Client: The target is a putative adenylate kinase from Euryarchaeota, or possibly one domain of it: MICITGTPGVGKTTLAGILRERGLEVISLGELIRQKGFVLGRDPIRGYLEADIEAACSHLQEMEGLDVVEGHLSHLCRSCSMVIVLRLHPEVLRGRLEGRGYPEGKVLENLEAEALDVCTVEAFEIHGERVHEVDTTGRSPHEVADIITDIMNGSRVCPPGGVDFSGWLLG

The starting minibinder is: DRVRELERRLRALEPAIRFYYERKGNAEGAEPIFRHVRFLVRRGNVEALENLLEYKRRIVEELGADDPDAFLDDDDD

Predicted structure:
Amino acid sequence: MICITGTPGVGKTTLAGILRERGLEVISLGELIRQKGFVLGRDPIRGYLEADIEAACSHLQEMEGLDVVEGHLSHLCRSCSMVIVLRLHPEVLRGRLEGRGYPEGKVLENLEAEALDVCTVEAFEIHGERVHEVDTTGRSPHEVADIITDIMNGSRVCPPGGVDFSGWLLG
Amino acid sequence: DRVRELERRLRALEPAIRFYYERKGNAEGAEPIFRHVRFLVRRGNVEALENLLEYKRRIVEELGADDPDAFLDDDDD
């Protein structure tokens, strides 16, 4: 299976819809975790549910005919044959997260993570050169889907490290 | 060469960055920054390393503002 990841708000859900329309079998990791109860419990300090990523990844590995799993933690599954990290400029991401009603602290945490390449770094440490980065800034969801299709069929390579938003950290 | 110099300077700031996050109650918050340095060095991205060095320098400067004991001249009078 191919894993599509990225900071929350980069457009994974919209992209997943387009890929399904194109005939791919796509699973939302977050929805799977919730539906199957892959949780370790509640974080006693923060109060939110902690995902059992190992159980979710094991479940996905047993599924036949699965083309794509999408989610901001999907790159943690070692069984990914390829990882595609969606990137979005932090100022555009800010607008999306604020539009979702995220508290300011959670917004800033995600913007810092995007500027520090957190998803790419995590994916690269597990999967190495099987990681591709796609900058979605200024691109329509269909343009992004086209790029991803080209990566999936091998006609395009987008190596990790090609997207740099570190300048945002200074602004 | 330039990459190695930037790595050396960034690594020199790691104890202060770790202390900053520990004082904020988020000791693990420093790890993404350290992993980022290793990644940028491996990729040879000089411009990103320079940006990260300035970012870390600003964190250390903020640490002085958040921990007055670290920068107080102890007036022994």
């Amino acid at each position: 299976m191919i894993c599509i990841t990225g900071t929350p708000g980069v457009g994974k859900t919209t992209l997943a819809g387009i890929l399904r329309e194109r005939g791919l079998e796509v699973i939302s990791l977050g929805e799977l975790i919730r539906q199957k109860g892959f949780v370790l419990g509640r974080d006693p300090i923060r109060g939110y549910l902690e995902a059992d990523i190992e159980a979710a990844c094991s479940h996905l590995q047993e599924m036949e005919g699965l083309d794509v799993v999408e989610g901001h933690l999907s790159h943690l599954c070692r069984s990914c044959s390829m990882v595609i990290v969606l990137r979005l400029h932090p100022e555009v991401l800010r607008g999306r997260l604020e539009g979702r009603g995220y508290p300011e602290g959670k917004v800033l945490e995600n913007l810092e993570a995007e500027a520090l390449d957190v998803c790419t770094v995590e994916a690269f440490e597990i999967h190495g050169e099987r990681v591709h980065e796609v900058d979605t800034t200024g691109r329509s969801p269909h343009e992004v889907a086209d790029i991803i299709t080209d990566i999936m069929n091998g006609s395009r390579v987008c190596p990790p490290g090609g997207v740099d938003f570190s300048g945002w950290l200074l602004g | 060469d330039r990459v190695r110099e930037l790595e050396r300077r960034l690594r020199a700031l790691e104890p202060a960055i770790r202390f900053y996050y520990e004082r904020k109650g988020n000791a693990e918050g420093a790890e993404p920054i350290f992993r980022h340095v290793r990644f940028l060095v491996r990729r040879g991205n000089v411009e990103a390393l320079e940006n990260l060095l300035e970012y870390k320098r600003r964190i250390v400067e903020e640490l002085g503002a958040d921990d007055p004991d670290a920068f107080l001249d102890d007036d022994d009078d």

Consultant: All structures and changes in binding discussed here are computer predictions, not laboratory measurements.

Client: The first step puts arginine in place of His36, in the binder's second helix. What happens?

Consultant: The histidine rests against the target's Leu116 and Asp117, hydrogen bonding to the former's backbone and to the latter. The mutation is computed to be favorable, and this design becomes the parent for the next step. Arginine keeps the backbone bond, reaches the target's Val121 and forms salt bridges with its Asp117 and Asp164. A long, positive side chain probably suits this acidic patch, although the binder's Asn51 loses contact with the target's Ser166.

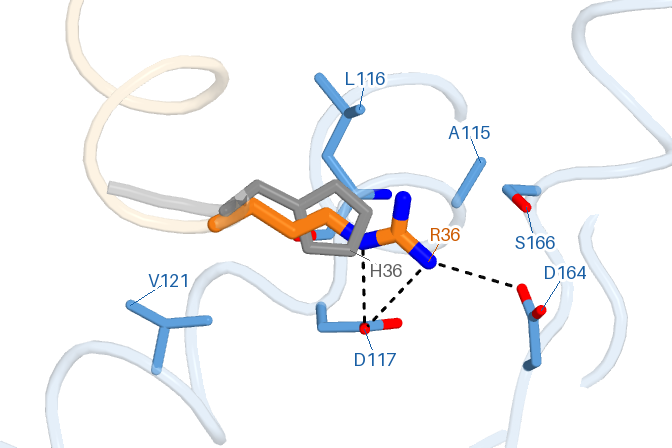
Arginine in place of His36 near the target's Leu116, Asp117, Val121 and Asp164, with the old side chain gray, the new one orange and target residues blue. These views use one predicted model apiece and draw its polar contacts as dashes; the discussion ignores those that don't recur across predictions.

Client: What about lysine in place of Leu40, one turn along?

Consultant: The leucine only grazes the target's Asp117. Lysine is computed to be strongly unfavorable, so the parent stays. No reliable binding arrangement emerges. Despite the acid nearby, this position may need leucine to support the binder's own fold.

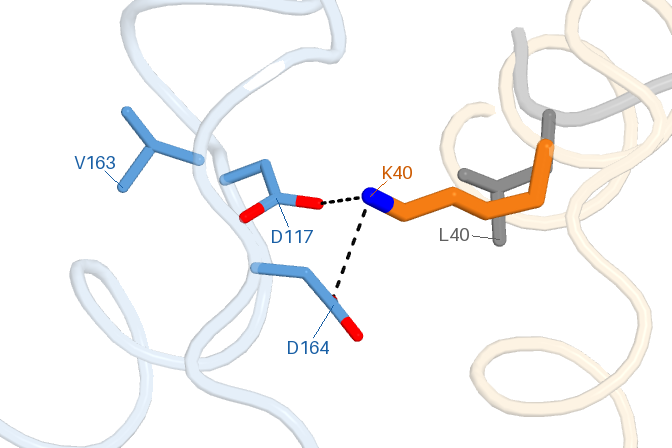
Lysine in place of Leu40, with the target's Asp117, Val163 and Asp164.

Client: And glutamine in place of Arg43?

Consultant: This binder arginine lies against the target's Phe124 and Pro160, forms a salt bridge with Glu129 and hydrogen bonds to the Pro160 backbone. The change is computed to be unfavorable and is dropped. The complex is too uncertain to describe, but a shorter, neutral side chain cannot supply that salt bridge, which may explain the loss.

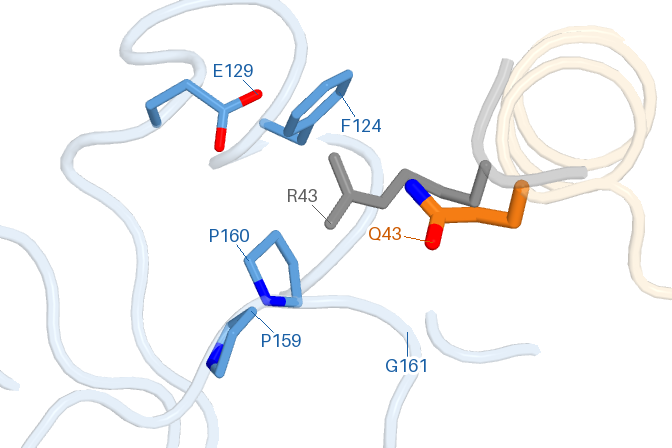
Glutamine in place of Arg43, with the target's Phe124, Glu129 and Pro160.

Client: In the binder's third helix, how does arginine fare in place of Leu52?

Consultant: Leu52 makes only glancing contact with the target's Leu116. Arginine here is computed to be highly unfavorable, and the parent is unchanged. The variant has no dependable placement on the target. Plausibly, a charge is poorly tolerated among these nonpolar side chains.

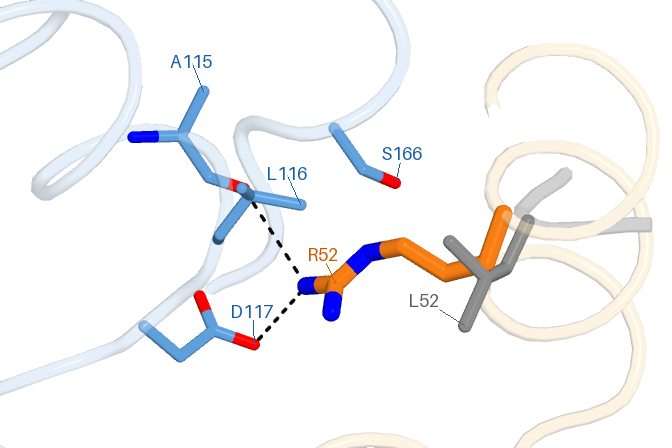
Arginine in place of Leu52, with the target's Ala115, Leu116, Asp117 and Ser166.

Client: Suppose the first helix has arginine in place of Glu22.

Consultant: The glutamate has no consistent contact with the target. Reversing its charge is computed to be about neutral, so we keep the parent. Arginine finds no steady partner either, which probably explains the indifference.

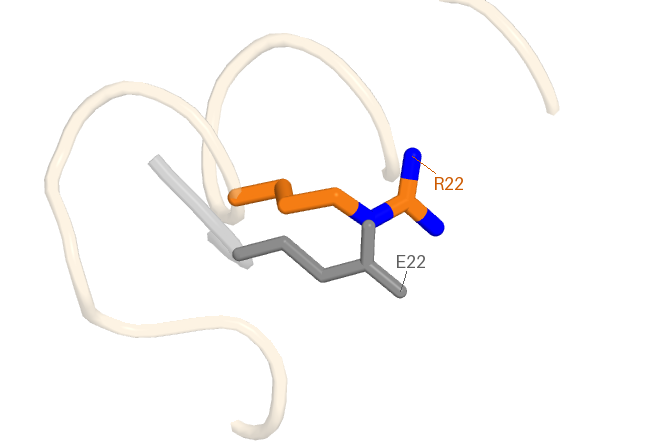
Arginine in place of Glu22, with no target residue close enough to show.

Client: What does methionine do in place of Leu40?

Consultant: Again, the leucine just brushes the target's Asp117. Methionine is computed to be unfavorable, though less so than lysine, and Leu40 stays. With no trustworthy arrangement to inspect, I can only infer that leucine's branched shape matters as well as its nonpolar character, perhaps for holding the binder's helices together.

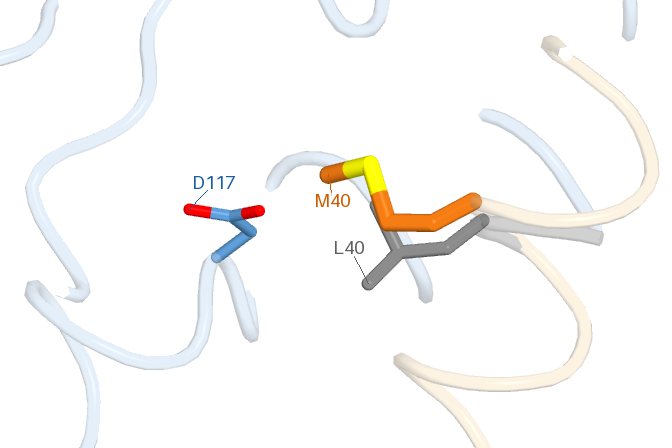
Methionine in place of Leu40, with the target's Asp117.

Client: Next is leucine in place of Tyr55, in the third helix.

Consultant: In the parent, this tyrosine leans on the target's Leu169 and Leu170. The swap is computed to be favorable and is carried forward. Leucine touches the same residues, so the contacts alone do not explain the gain. A smaller, wholly nonpolar side chain may simply nest better against the target's leucines.

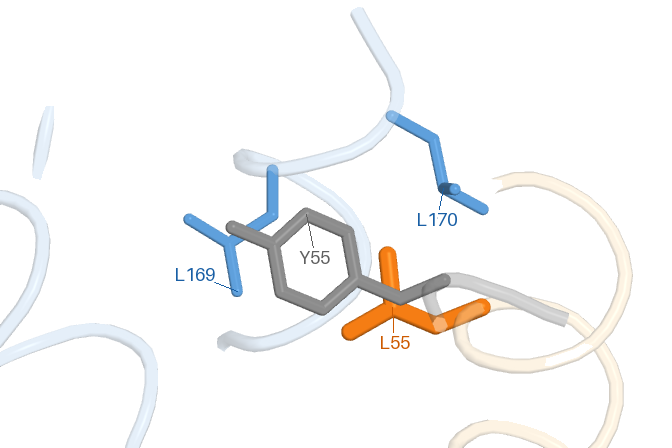
Leucine in place of Tyr55, with the target's Leu169 and Leu170.

Client: How about threonine in place of Phe39, in the second helix?

Consultant: The binder's ring sits among the target's Thr120, Val121 and Phe124, on a helix, and Pro160 and Gly161, on a loop. Threonine is computed to be very unfavorable, and we retain phenylalanine. The variant cannot be positioned with any certainty. A small, polar side chain would presumably leave much of this largely nonpolar pocket empty.

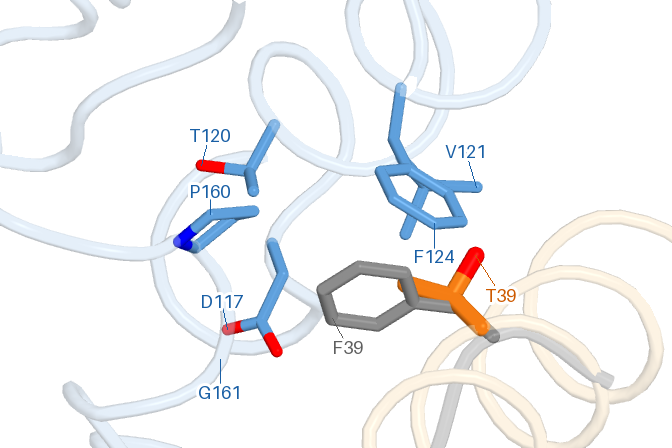
Threonine in place of Phe39, laid onto the parent's pose, with the target's Thr120, Val121, Phe124, Pro160 and Gly161.

Client: And glutamine in place of Lys56, in the third helix?

Consultant: The lysine has no lasting contact with the target. This step is computed to be favorable and gives us a new parent. Glutamine makes no steady contact either, but the binder's Glu54 now settles against the target's Leu170. Any benefit seems indirect, perhaps through how the helix sits, and the contacts do not establish the cause.

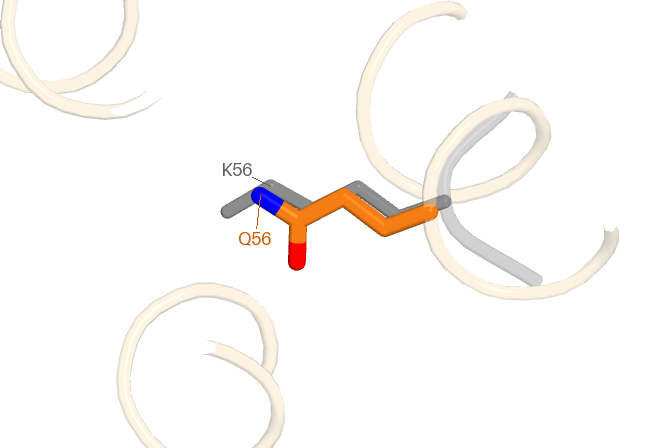
Glutamine in place of Lys56, with no target residue close enough to show.

Client: What happens with methionine in place of Phe39?

Consultant: The ring still spans the target's helix, at Thr120, Val121 and Phe124, and its loop, at Pro160 and Gly161. The mutation is computed to be strongly unfavorable and is set aside. Methionine keeps the helix contacts but misses the loop. Elsewhere, the binder's Pro32 and Arg36 gain contacts with the target's Leu116 and Val121, respectively, while its Glu54 loses touch with the target's Leu170 and its Arg58 loses a hydrogen bond there. Taken with threonine, this suggests the pocket needs the breadth of a ring.

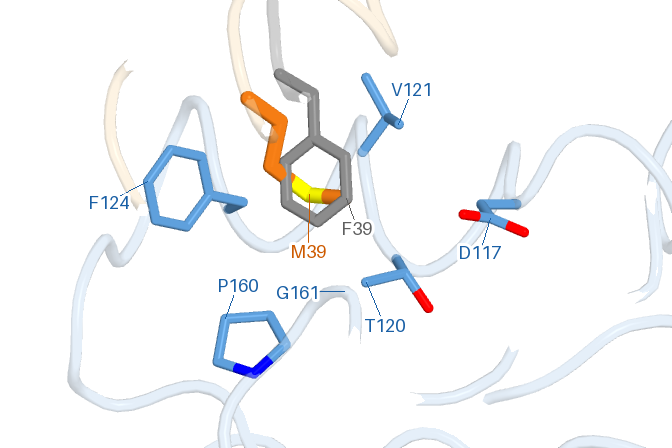
Methionine in place of Phe39, with the target's Thr120, Val121, Phe124, Pro160 and Gly161.

Client: Then there is isoleucine in place of Arg58, in the third helix.

Consultant: The arginine lies along the target's Leu170 and hydrogen bonds to its backbone. The computed result is essentially no change, and the parent stands. Isoleucine still touches Leu170, but the hydrogen bond goes, as does the contact from the binder's Glu54. Either these contribute little or nonpolar packing compensates.

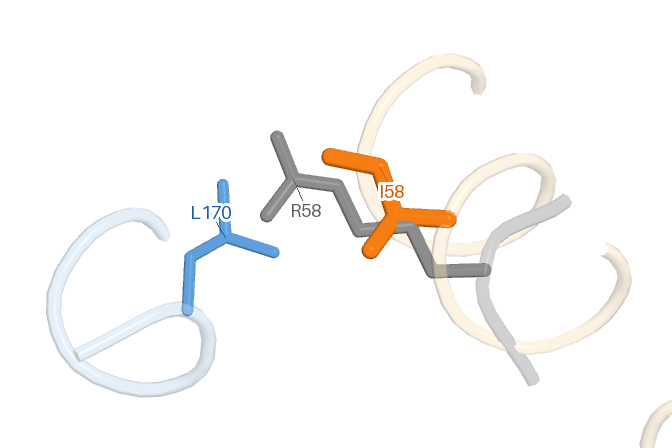
Isoleucine in place of Arg58, with the target's Leu170.

Client: What about threonine in place of Arg35, in the second helix?

Consultant: Arg35 forms salt bridges with the target's Glu122 and Glu125. Replacing it is computed to be highly unfavorable, so arginine remains. No credible complex emerges. Threonine has neither the charge nor the reach to pair with those glutamates, which is the likely problem.

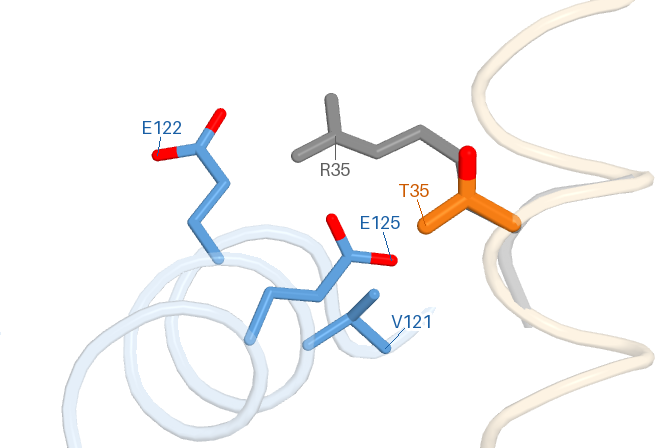
Threonine in place of Arg35, with the target's Val121, Glu122 and Glu125.

Client: And lysine in place of Gly29, earlier in that helix?

Consultant: The glycine has no regular contact with the target. Lysine is computed to make little difference and is not adopted. It does form a salt bridge with the target's Glu112, but at the edge of the interface such a pair may barely repay the cost of displacing water and restraining a flexible side chain.

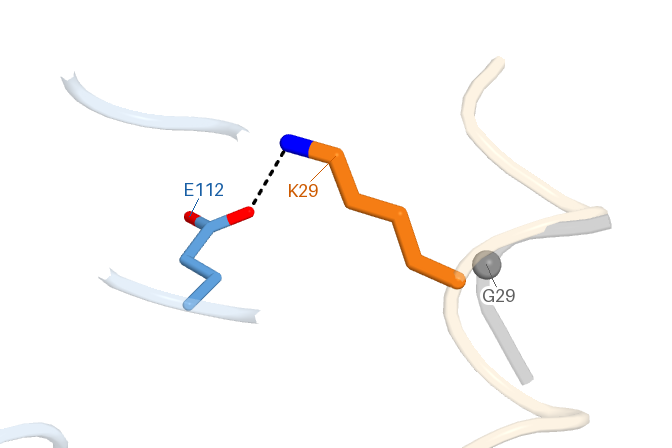
Lysine in place of Gly29, with the target's Glu112.

Client: How does methionine fare in place of Leu52?

Consultant: In the current parent, that leucine has no steady hold on the target. Methionine is computed to be favorable, and this version takes over as parent. It lies against the target's Leu116. Methionine probably supplies extra reach while staying nonpolar, whereas arginine brought a charge along with its length.

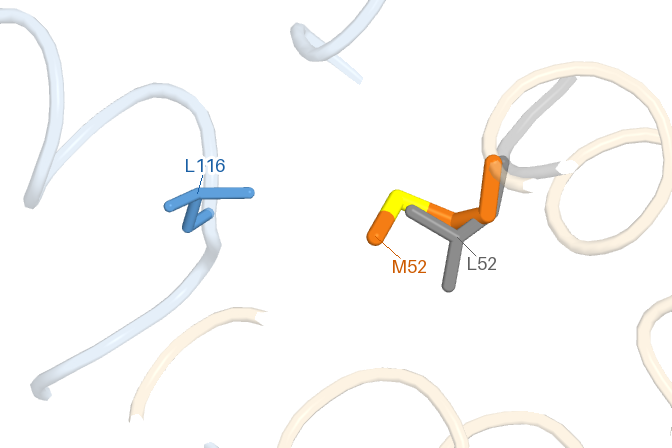
Methionine in place of Leu52, with the target's Leu116.

Client: Now glutamine in place of Pro32, in the second helix?

Consultant: The proline lightly touches the target's Leu116 and Val118. This mutation is computed to be unfavorable, so proline stays. Glutamine makes firmer contact with Val118, yet that does not translate into a predicted gain. Its polar end may suit this nonpolar surface poorly, or proline may help shape the start of the helix.

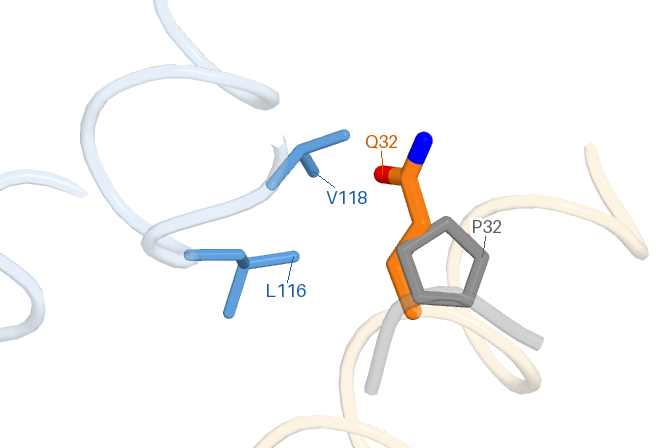
Glutamine in place of Pro32, with the target's Leu116 and Val118.

Client: What about proline in place of Ala27, near the start of that helix?

Consultant: The alanine has no stable contact with the target. The substitution is computed to be roughly neutral, leaving the parent as it is. Proline also stays clear of the target, and a helix's first turn often tolerates it, which may be why little changes.

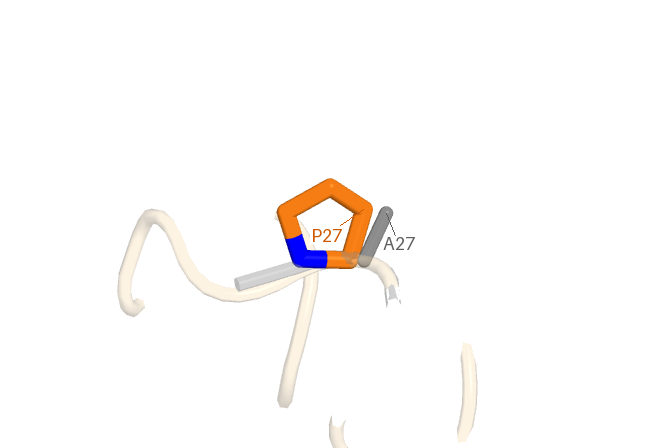
Proline in place of Ala27, with no target residue close enough to show.

Client: And tyrosine in place of Arg43?

Consultant: The arginine still rests on the target's Phe124 and Pro160, with its salt bridge to Glu129 and its hydrogen bond to the Pro160 backbone. Tyrosine is computed to be unfavorable and is not kept. It preserves the packing, and the binder's Asn51 gains contact with the target's Leu170, but both polar links disappear. As with glutamine, the missing positive tip is the probable cause.

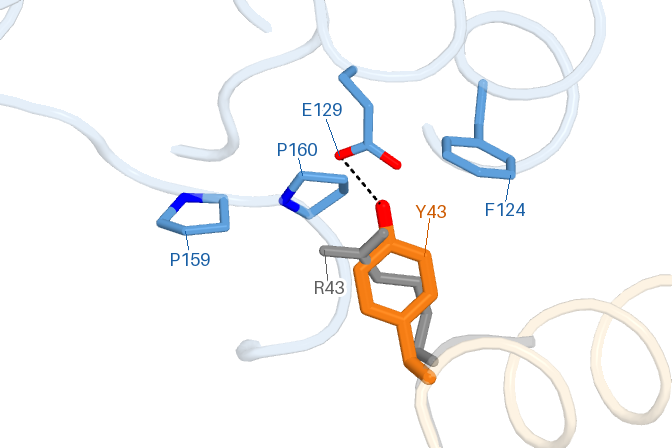
Tyrosine in place of Arg43, with the target's Phe124, Glu129 and Pro160.

Client: Which design comes out best overall?

Consultant: The one with arginine in place of His36, methionine in place of Leu52, leucine in place of Tyr55 and glutamine in place of Lys56. It is computed to be far more favorable than the start, with a confidently modelled interface. Its sequence is: DRVRELERRLRALEPAIRFYYERKGNAEGAEPIFRRVRFLVRRGNVEALENMLELQRRIVEELGADDPDAFLDDDDD

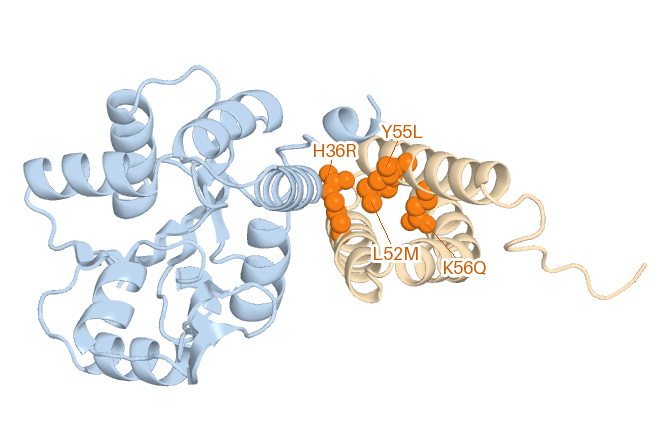
The final complex, with the target pale blue, the binder pale orange and side chains that differ from the start as orange spheres.

Client: So what does this target want from a binder?

Consultant: The predictions favor an aromatic anchor flanked by arginines on the binder's second helix. Phe39 fills the pocket between the target's Val121, Phe124 and Pro160. Arg35 pairs with the target's Glu125, Arg36 with its Asp117 and Asp164, and Arg43 with its Glu129.

On the binder's third helix, they favor nonpolar side chains: Met52 to reach the target's Leu116, and Leu55 against its Leu169 and Leu170. The binder's Gln56, Leu40 and Pro32 are also preferred, despite little or no direct contact.

They argue against giving up the ring at binder position 39, removing the charge at 35 or 43, or introducing one at 40 or 52. Positive charge is predicted to help where it meets the target's acids around the anchor, while adding it farther out, at 22 or 29, brings no clear benefit.